Biochemist: What are the two sequences?

Structural biologist: The target is an ABM domain-containing protein from the Terrabacteria group: MSFIFMVFHWPEPDKRQALAQSMREMGKGLAGTAGCVGVEPPYFTEEGDCLVGISKWVSKDAFFASGITLRPSDEVIPGETRPRARYLLQEAEAVSAR

The starting antibody Fv, numbered sequentially along each chain, is: VH: QVQLQQPGTDLVKPGASVKLSCKASGYTFTGSFIHWVKQRPGQGLEWIGNIYLAGGYTNQNEKFKNKATLTVDKSSSTAYMHLSSLTSEDSAVYYCAIRKFGLEYWGQGTTLTVSS VL: DIVMTQSQKFMSTSVGDRVSVTCKASQNVESVVAWYQQKPGQSPKALIYSASNRFSGVPDRFTGSGSGTDFTLTISDVQSEDLTEYFCEQRFIYPPTFGGGTKLEIK

Backbone model:
Amino acid sequence: MSFIFMVFHWPEPDKRQALAQSMREMGKGLAGTAGCVGVEPPYFTEEGDCLVGISKWVSKDAFFASGITLRPSDEVIPGETRPRARYLLQEAEAVSAR
Amino acid sequence: QVQLQQPGTDLVKPGASVKLSCKASGYTFTGSFIHWVKQRPGQGLEWIGNIYLAGGYTNQNEKFKNKATLTVDKSSSTAYMHLSSLTSEDSAVYYCAIRKFGLEYWGQGTTLTVSS
Amino acid sequence: DIVMTQSQKFMSTSVGDRVSVTCKASQNVESVVAWYQQKPGQSPKALIYSASNRFSGVPDRFTGSGSGTDFTLTISDVQSEDLTEYFCEQRFIYPPTFGGGTKLEIK
Repeated sequence: MSFIFMVFHWPEPDKRQALAQSMREMGKGLAGTAGCVGVEPPYFTEEGDCLVGISKWVSKDAFFASGITLRPSDEVIPGETRPRARYLLQEAEAVSAR
Repeated sequence: QVQLQQPGTDLVKPGASVKLSCKASGYTFTGSFIHWVKQRPGQGLEWIGNIYLAGGYTNQNEKFKNKATLTVDKSSSTAYMHLSSLTSEDSAVYYCAIRKFGLEYWGQGTTLTVSS
Repeated sequence: DIVMTQSQKFMSTSVGDRVSVTCKASQNVESVVAWYQQKPGQSPKALIYSASNRFSGVPDRFTGSGSGTDFTLTISDVQSEDLTEYFCEQRFIYPPTFGGGTKLEIK
């Protein structure tokens, strides 16, 4: 079952471009990792204050083996305004329409 | 082969600062971080922080935020750790390492002695 | 920080024995645990990642198990070169943290 890691960042306004560049660079390195299906470029939310990182993995085990380490849920990173939000997502099984 | 080269020893006086080096050679990882680990005699290992070799982005253990500063010279593939305001508590072996699935490539370690 | 506890600092064993080194995490770390061997005067050597996967070149006699909070490194058919120190590490949540170590000694 495929597995998705999503993370939401709220950088200070003057740090948004630098963070986006860093996410893009690290995403290229991450894409070469065993079990990584792909890494999306960073996206701004419509309001422009949040950057979203998305990576897809062949499995949960592949993701946890990847070297990615999570932040404590209440930590505010220097240069950001609130704790990062993250979602560890598994593919939902299709439900028959008939 | 990936190799991480560190100086073997350094002797410094209390209150001084020191800059420890870790030179990576072999093949180049896109996305590689250099990790720093402290080991005092008879003590366990403590993770100090890491730095992205290509770009200088860092993650740091809060315990060391006022003690250690991590930098990188991308052109020479060398990571540096600056330790400030040294005390006897800073006497330790300091390792650099590269993580893939785990910390697989280790430098030989620099033994730092802080002595009056 | 997540505390990794290796409750036995020293363990006595003999060549040919089976020995198990344990490590307990203060909270769930999934299976994001590695094991390292360290001989005197040497850098640590990685043995196990993701709780149960051997690194390339690590002998079959080293096996890892566990998930959540309880982890075990088992050495079957202990060899003389195995009589050294072992550390666990979690890297699930920053900062990565290590257990205090377990030294295997001849007895």

The structures and effects discussed here are plausible predictions from a model, and none has been measured.

Biochemist: Where does the antibody sit?

Structural biologist: Across helical surfaces and a loop. Heavy Phe33, Tyr52 and Tyr57 gather around target Met26, while light Glu30 and Val32 rest against target Phe64. Light CDR3 follows the target loop from Ile68 to Pro72, making backbone hydrogen bonds with Thr69 and Leu70.

Biochemist: What does heavy p.Asn59Lys do?

Structural biologist: It is predicted to be strongly deleterious. In heavy CDR2, Asn59 lies against target Arg71 and hydrogen-bonds to it; with lysine, no reliable pose emerges. Replacing a neutral partner of arginine with another positive charge probably causes repulsion.

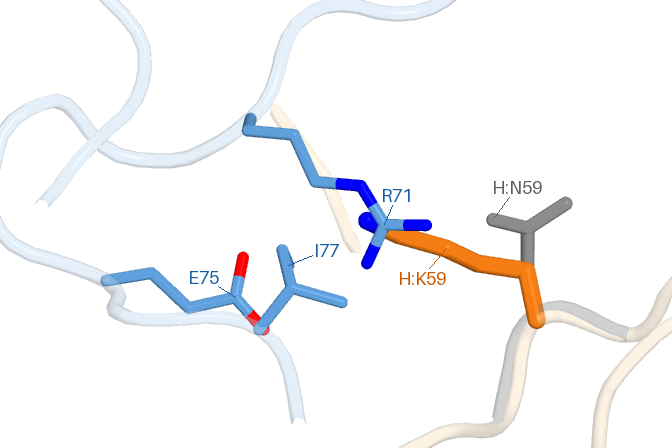
Heavy p.Asn59Lys overlaid on the earlier pose near Arg71, Glu75 and Ile77, with the old side chain gray, the new one orange and target residues blue. In every panel, a dashed line is a polar contact in that particular model; some don't hold up in repeat predictions, and the text doesn't count them.

Biochemist: And light p.Pro96Leu?

Structural biologist: That is expected to enhance affinity, and it becomes the baseline. Proline at this CDR3 position has no consistent target contact, whereas leucine reaches target Thr69, plausibly adding nonpolar packing. Heavy Tyr57 also gains a hydrogen bond to target Arg71, although light Ile93 loses contact with target Leu70, and light Tyr94 with Arg71.

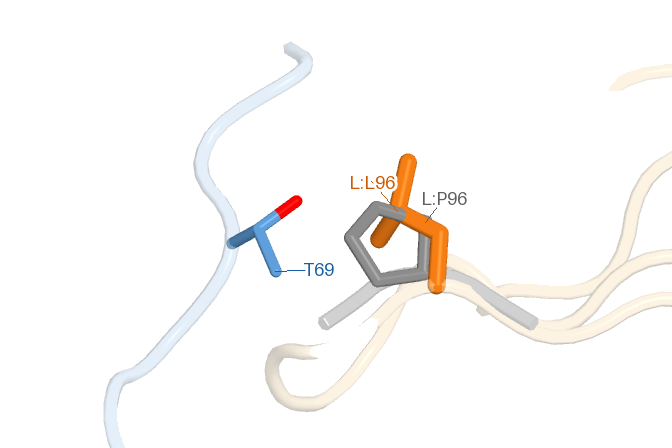
Light p.Pro96Leu beside target Thr69.

Biochemist: How about light p.Ile93Tyr, in the same loop?

Structural biologist: This design is expected to be a weaker binder, so isoleucine stays. Isoleucine nestles against target Pro72, while tyrosine leans on target Leu70 instead. The compact branched chain may fit the proline ring better.

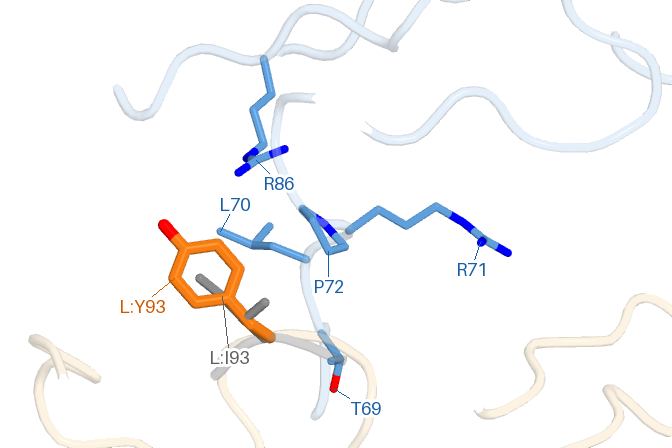
Light p.Ile93Tyr with target Leu70, Arg71 and Pro72.

Biochemist: What happens with light p.Ser50Tyr + p.Phe92Ala?

Structural biologist: The pair is predicted to diminish binding sharply. In the baseline, Ser50 of light CDR2 touches target Ala65, and Phe92 of light CDR3 covers target Phe64 and Leu70. The design has no dependable pose. Crowding at the first position or lost hydrophobic cover at the second could be responsible.

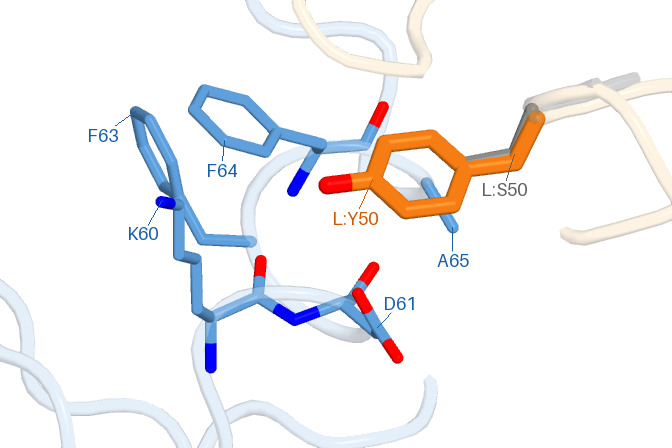
Light p.Ser50Tyr overlaid on the earlier pose near target Phe64 and Ala65.

Biochemist: What about light p.Val32Trp?

Structural biologist: It is expected to hurt badly. This CDR1 valine sits against target Phe64, and with tryptophan the complex cannot be placed with confidence. The large indole probably overfills a space suited to a small hydrophobic group.

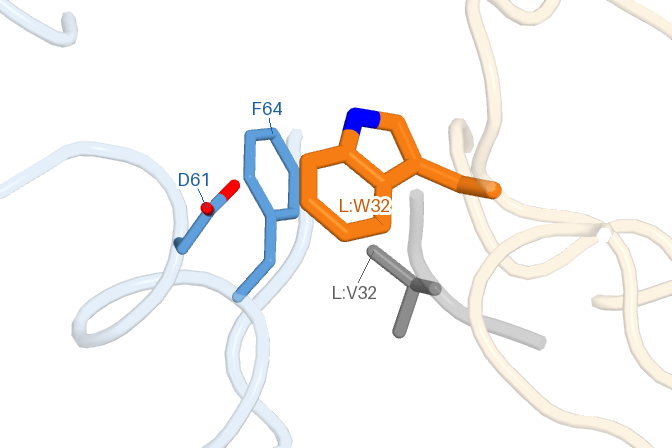
Light p.Val32Trp near target Asp61 and Phe64.

Biochemist: And nearby, light p.Glu30Tyr?

Structural biologist: That is predicted to be neutral, leaving the baseline unchanged. Both side chains lie against target Phe64. The glutamate's initial salt bridge to target Lys60 is already absent from the baseline, which may explain why its charge is dispensable.

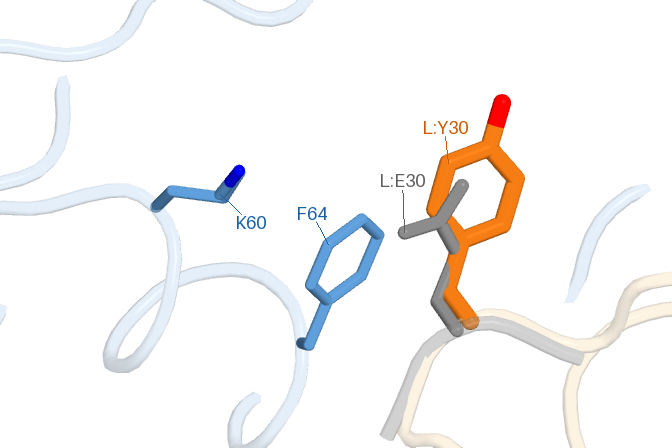
Light p.Glu30Tyr with target Lys60 and Phe64.

Biochemist: What comes of heavy p.Phe33Leu + light p.Tyr94Arg?

Structural biologist: A much weaker binder is expected, with no convincing pose. In the baseline, heavy Phe33 in CDR1 contacts target Met26, while light Tyr94 rests on target Thr69 and pairs its backbone with Leu70. Both aromatic rings disappear, and a positive charge arrives near target Arg71, so the cause cannot be assigned to either substitution.

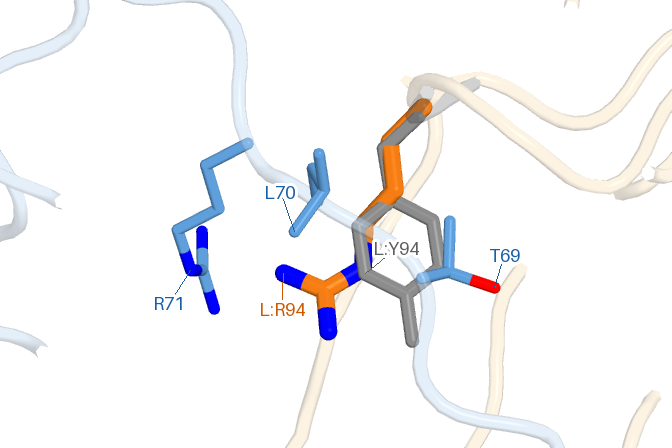
Light p.Tyr94Arg overlaid on the earlier pose beside target Thr69, Leu70 and Arg71.

Biochemist: How does light p.Ile93Phe + p.Tyr94Asn fare?

Structural biologist: It is expected to reduce affinity greatly. The original residues pack against target Pro72 and Thr69, respectively, and the design's placement becomes uncertain. A bulkier group followed by a smaller, polar one may spoil the fit along the target loop.

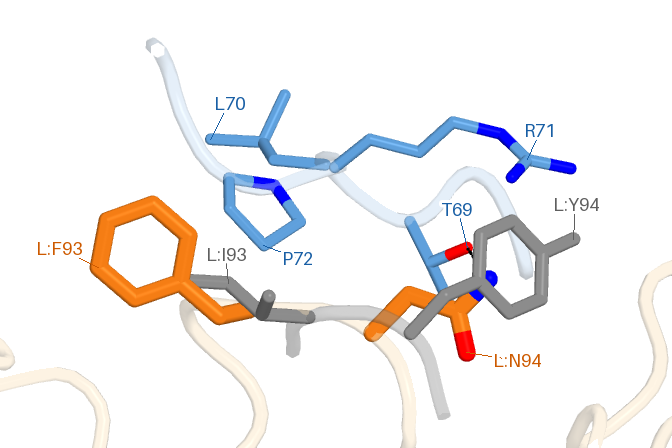
Light p.Ile93Phe + p.Tyr94Asn along target Thr69 to Pro72.

Biochemist: And light p.Phe92Tyr + p.Tyr94Val?

Structural biologist: This combination is predicted to be highly deleterious. Tyr92 still covers target Phe64 and Leu70, and both positions keep their backbone bonds to Leu70, but Val94 gives up the packing against target Thr69. The pose shifts, and light Glu30, Ser50 and Arg91 lose their contacts with target Phe64, Ala65 and Thr69, respectively. Backbone pairing to Leu70 alone seems insufficient to hold the arrangement.

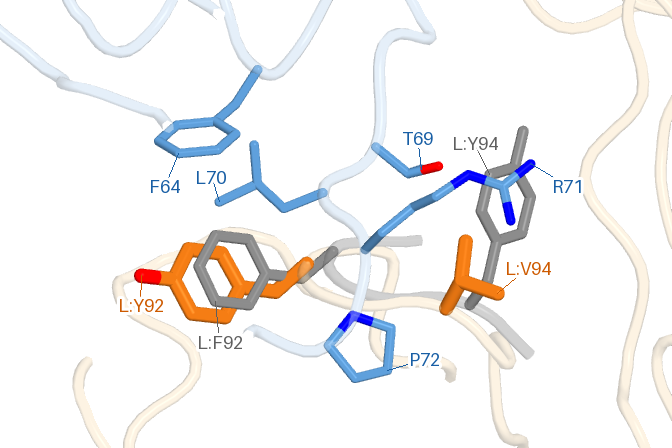
Light p.Phe92Tyr + p.Tyr94Val with target Phe64, Thr69 and Leu70.

Biochemist: What is the effect of light p.Ile93Val + p.Leu96Phe?

Structural biologist: Together they are expected to hurt severely, and no trustworthy pose remains. Valine shortens the side chain touching target Pro72, while phenylalanine enlarges the one touching target Thr69. Both remain hydrophobic, so shape probably matters, though their effects cannot be separated.

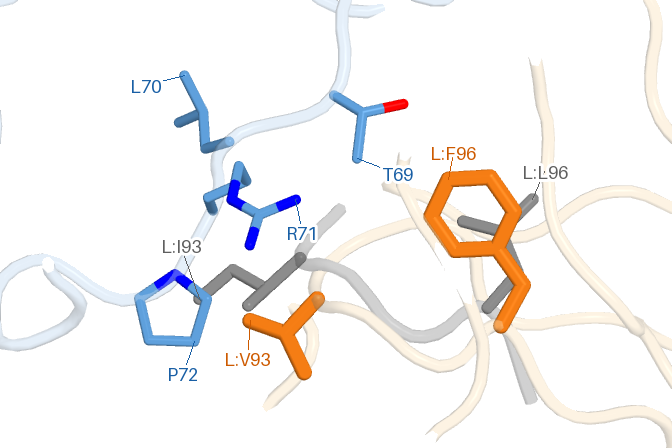
Light p.Ile93Val + p.Leu96Phe near target Thr69 and Pro72.

Biochemist: What about heavy p.Tyr52Phe + p.Gly55Asn?

Structural biologist: These CDR2 substitutions are predicted to boost binding, and both join the baseline. Phe52 keeps the tyrosine's contact with target Met26 and adds packing against Glu25. Where glycine only grazes target Glu25, Asn55 hydrogen-bonds to both Ser22 and Glu25. An amide can donate and accept hydrogen bonds, which suits this polar patch of helix, but the credit belongs to the pair.

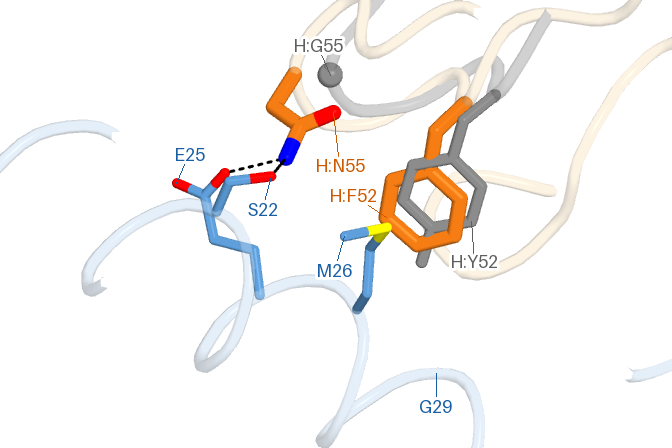
Heavy p.Tyr52Phe + p.Gly55Asn with target Ser22, Glu25 and Met26.

Biochemist: And heavy p.Gly31Ser + p.Ser32Tyr, in CDR1?

Structural biologist: Affinity is expected to stay about the same, and neither is kept. Glycine just brushes target Gly29, and serine brushes Glu25 and Lys28 too. Position 32 makes no lasting contact either way. Heavy Asn59 gains packing against target Arg71 while heavy Asn55 loses its bond to target Glu25, changes that may offset each other.

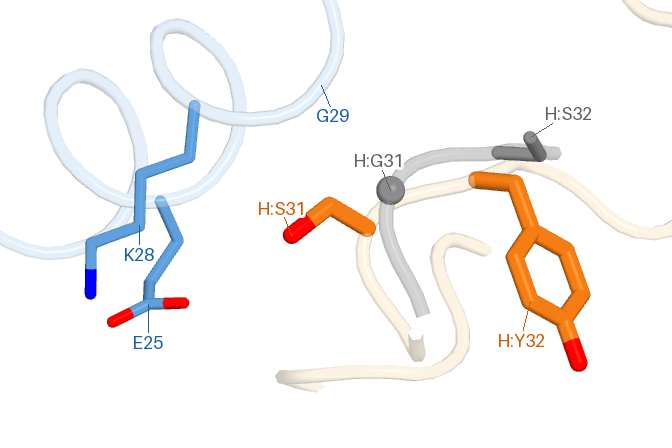
Heavy p.Gly31Ser + p.Ser32Tyr near target Glu25, Lys28 and Gly29.

Biochemist: What does light p.Ser31Val + p.Ile93Asn give?

Structural biologist: It is predicted to diminish binding drastically, leaving the pose unresolved. Ser31 in light CDR1 only skims target Phe64, while Ile93 packs against target Pro72. A polar asparagine may suit that proline poorly, although the valine could also contribute.

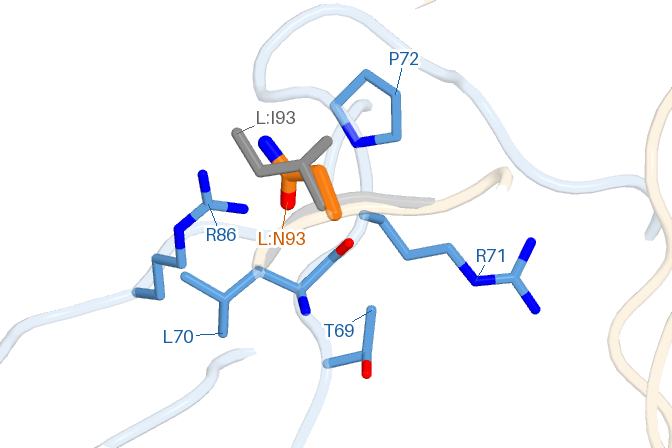
Light p.Ile93Asn overlaid on the earlier pose near target Leu70, Arg71 and Pro72.

Biochemist: How about heavy p.Ser32Tyr + light p.Arg91Gln?

Structural biologist: The design is predicted to be neutral, so the baseline stands. Heavy position 32 again has no regular target contact. Light position 91 bonds to target Thr69 through its own backbone, which glutamine does just as arginine does, so the positive charge appears unnecessary.

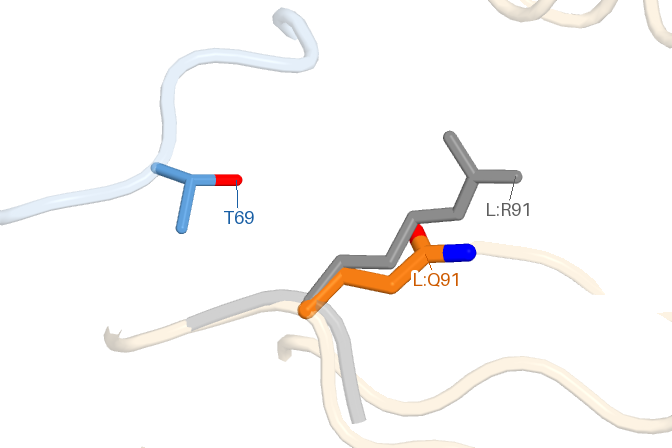
Light p.Arg91Gln beside target Thr69.

Biochemist: And heavy p.Lys100Tyr, in CDR3?

Structural biologist: That is expected to reduce affinity substantially. Lysine hydrogen-bonds to the backbone of target Gly29, whereas tyrosine makes only glancing contact with target Ala65. Heavy Asn55 trades its bond to target Glu25 for packing, and light Tyr94 regains contact with target Arg71. The flexible lysine probably delivers a donor where the rigid ring cannot.

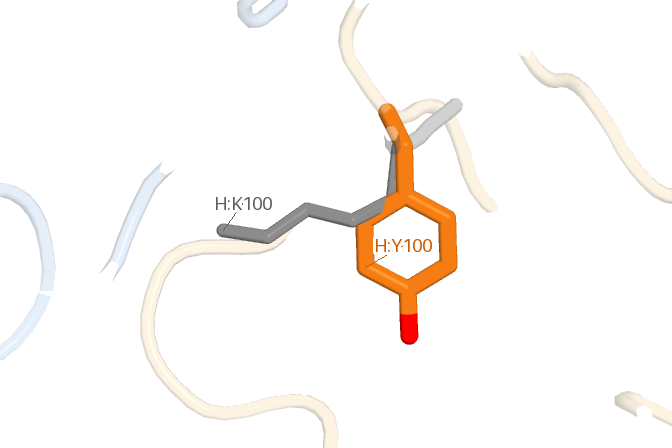
Heavy p.Lys100Tyr, with the earlier binder overlaid on the new pose and no target residue near enough to draw.

Biochemist: What of heavy p.Phe33Lys + light p.Val32Trp?

Structural biologist: This is expected to be a far weaker binder, without a credible pose. Lysine puts a charge where phenylalanine meets the nonpolar target Met26, and tryptophan replaces the valine against target Phe64. Since tryptophan alone is strongly deleterious in the earlier prediction, this says little about lysine itself.

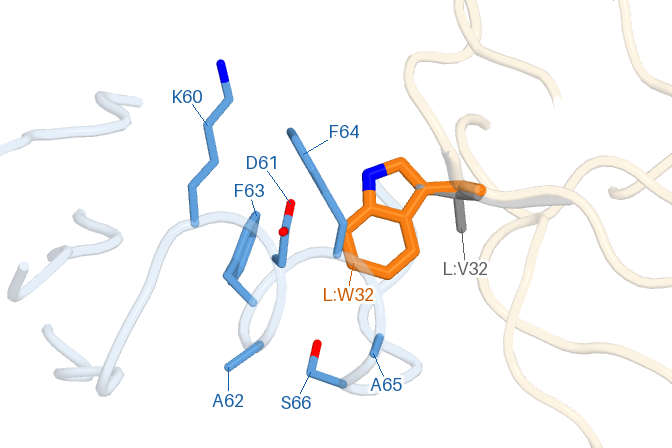
Light p.Val32Trp overlaid on the earlier pose near target Asp61, Phe64 and Ala65.

Biochemist: Which design comes out best overall?

Structural biologist: The one carrying heavy p.Tyr52Phe + p.Gly55Asn and light p.Pro96Leu. It is expected to be a stronger binder than the starting antibody, and its interface is modelled with confidence: VH: QVQLQQPGTDLVKPGASVKLSCKASGYTFTGSFIHWVKQRPGQGLEWIGNIFLANGYTNQNEKFKNKATLTVDKSSSTAYMHLSSLTSEDSAVYYCAIRKFGLEYWGQGTTLTVSS VL: DIVMTQSQKFMSTSVGDRVSVTCKASQNVESVVAWYQQKPGQSPKALIYSASNRFSGVPDRFTGSGSGTDFTLTISDVQSEDLTEYFCEQRFIYPLTFGGGTKLEIK

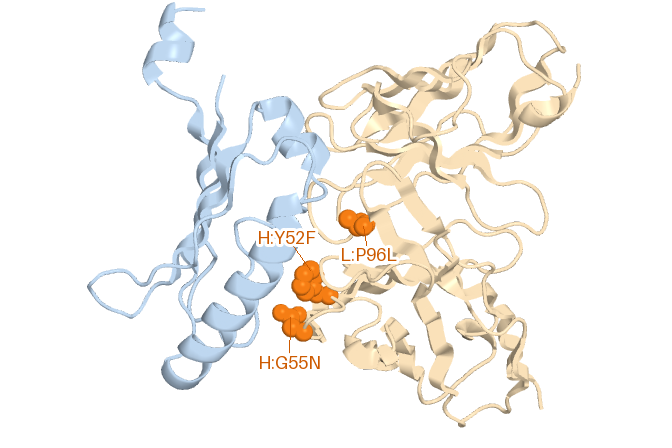
The whole final complex, with the target pale blue, the binder pale orange and side chains differing from the start as orange spheres.

Biochemist: So what does this target want from a binder?

Structural biologist: On the heavy chain, the predictions favor aromatic rings at 33, 52 and 57 around target Met26, with Tyr57 also bonding to target Arg71 and Arg84. They favor Asn55, alongside Phe52, facing target Ser22 and Glu25, neutral Asn59 at target Arg71, and Lys100 reaching the backbone of target Gly29.

On the light chain, they favor small Val32 against target Phe64 and a CDR3 whose backbone pairs with the target loop. Its side chains supply closely fitted packing: Phe92 on target Leu70, Ile93 on Pro72, and Tyr94 and Leu96 on Thr69. Light 30 and 91 and heavy 31 and 32 tolerate the substitutions tried.

The predictions argue against lysine at heavy 59, tyrosine at heavy 100 or light 93, and tryptophan at light 32. Every design replacing light Phe92 or Tyr94 also fares poorly, although each carries more than one substitution.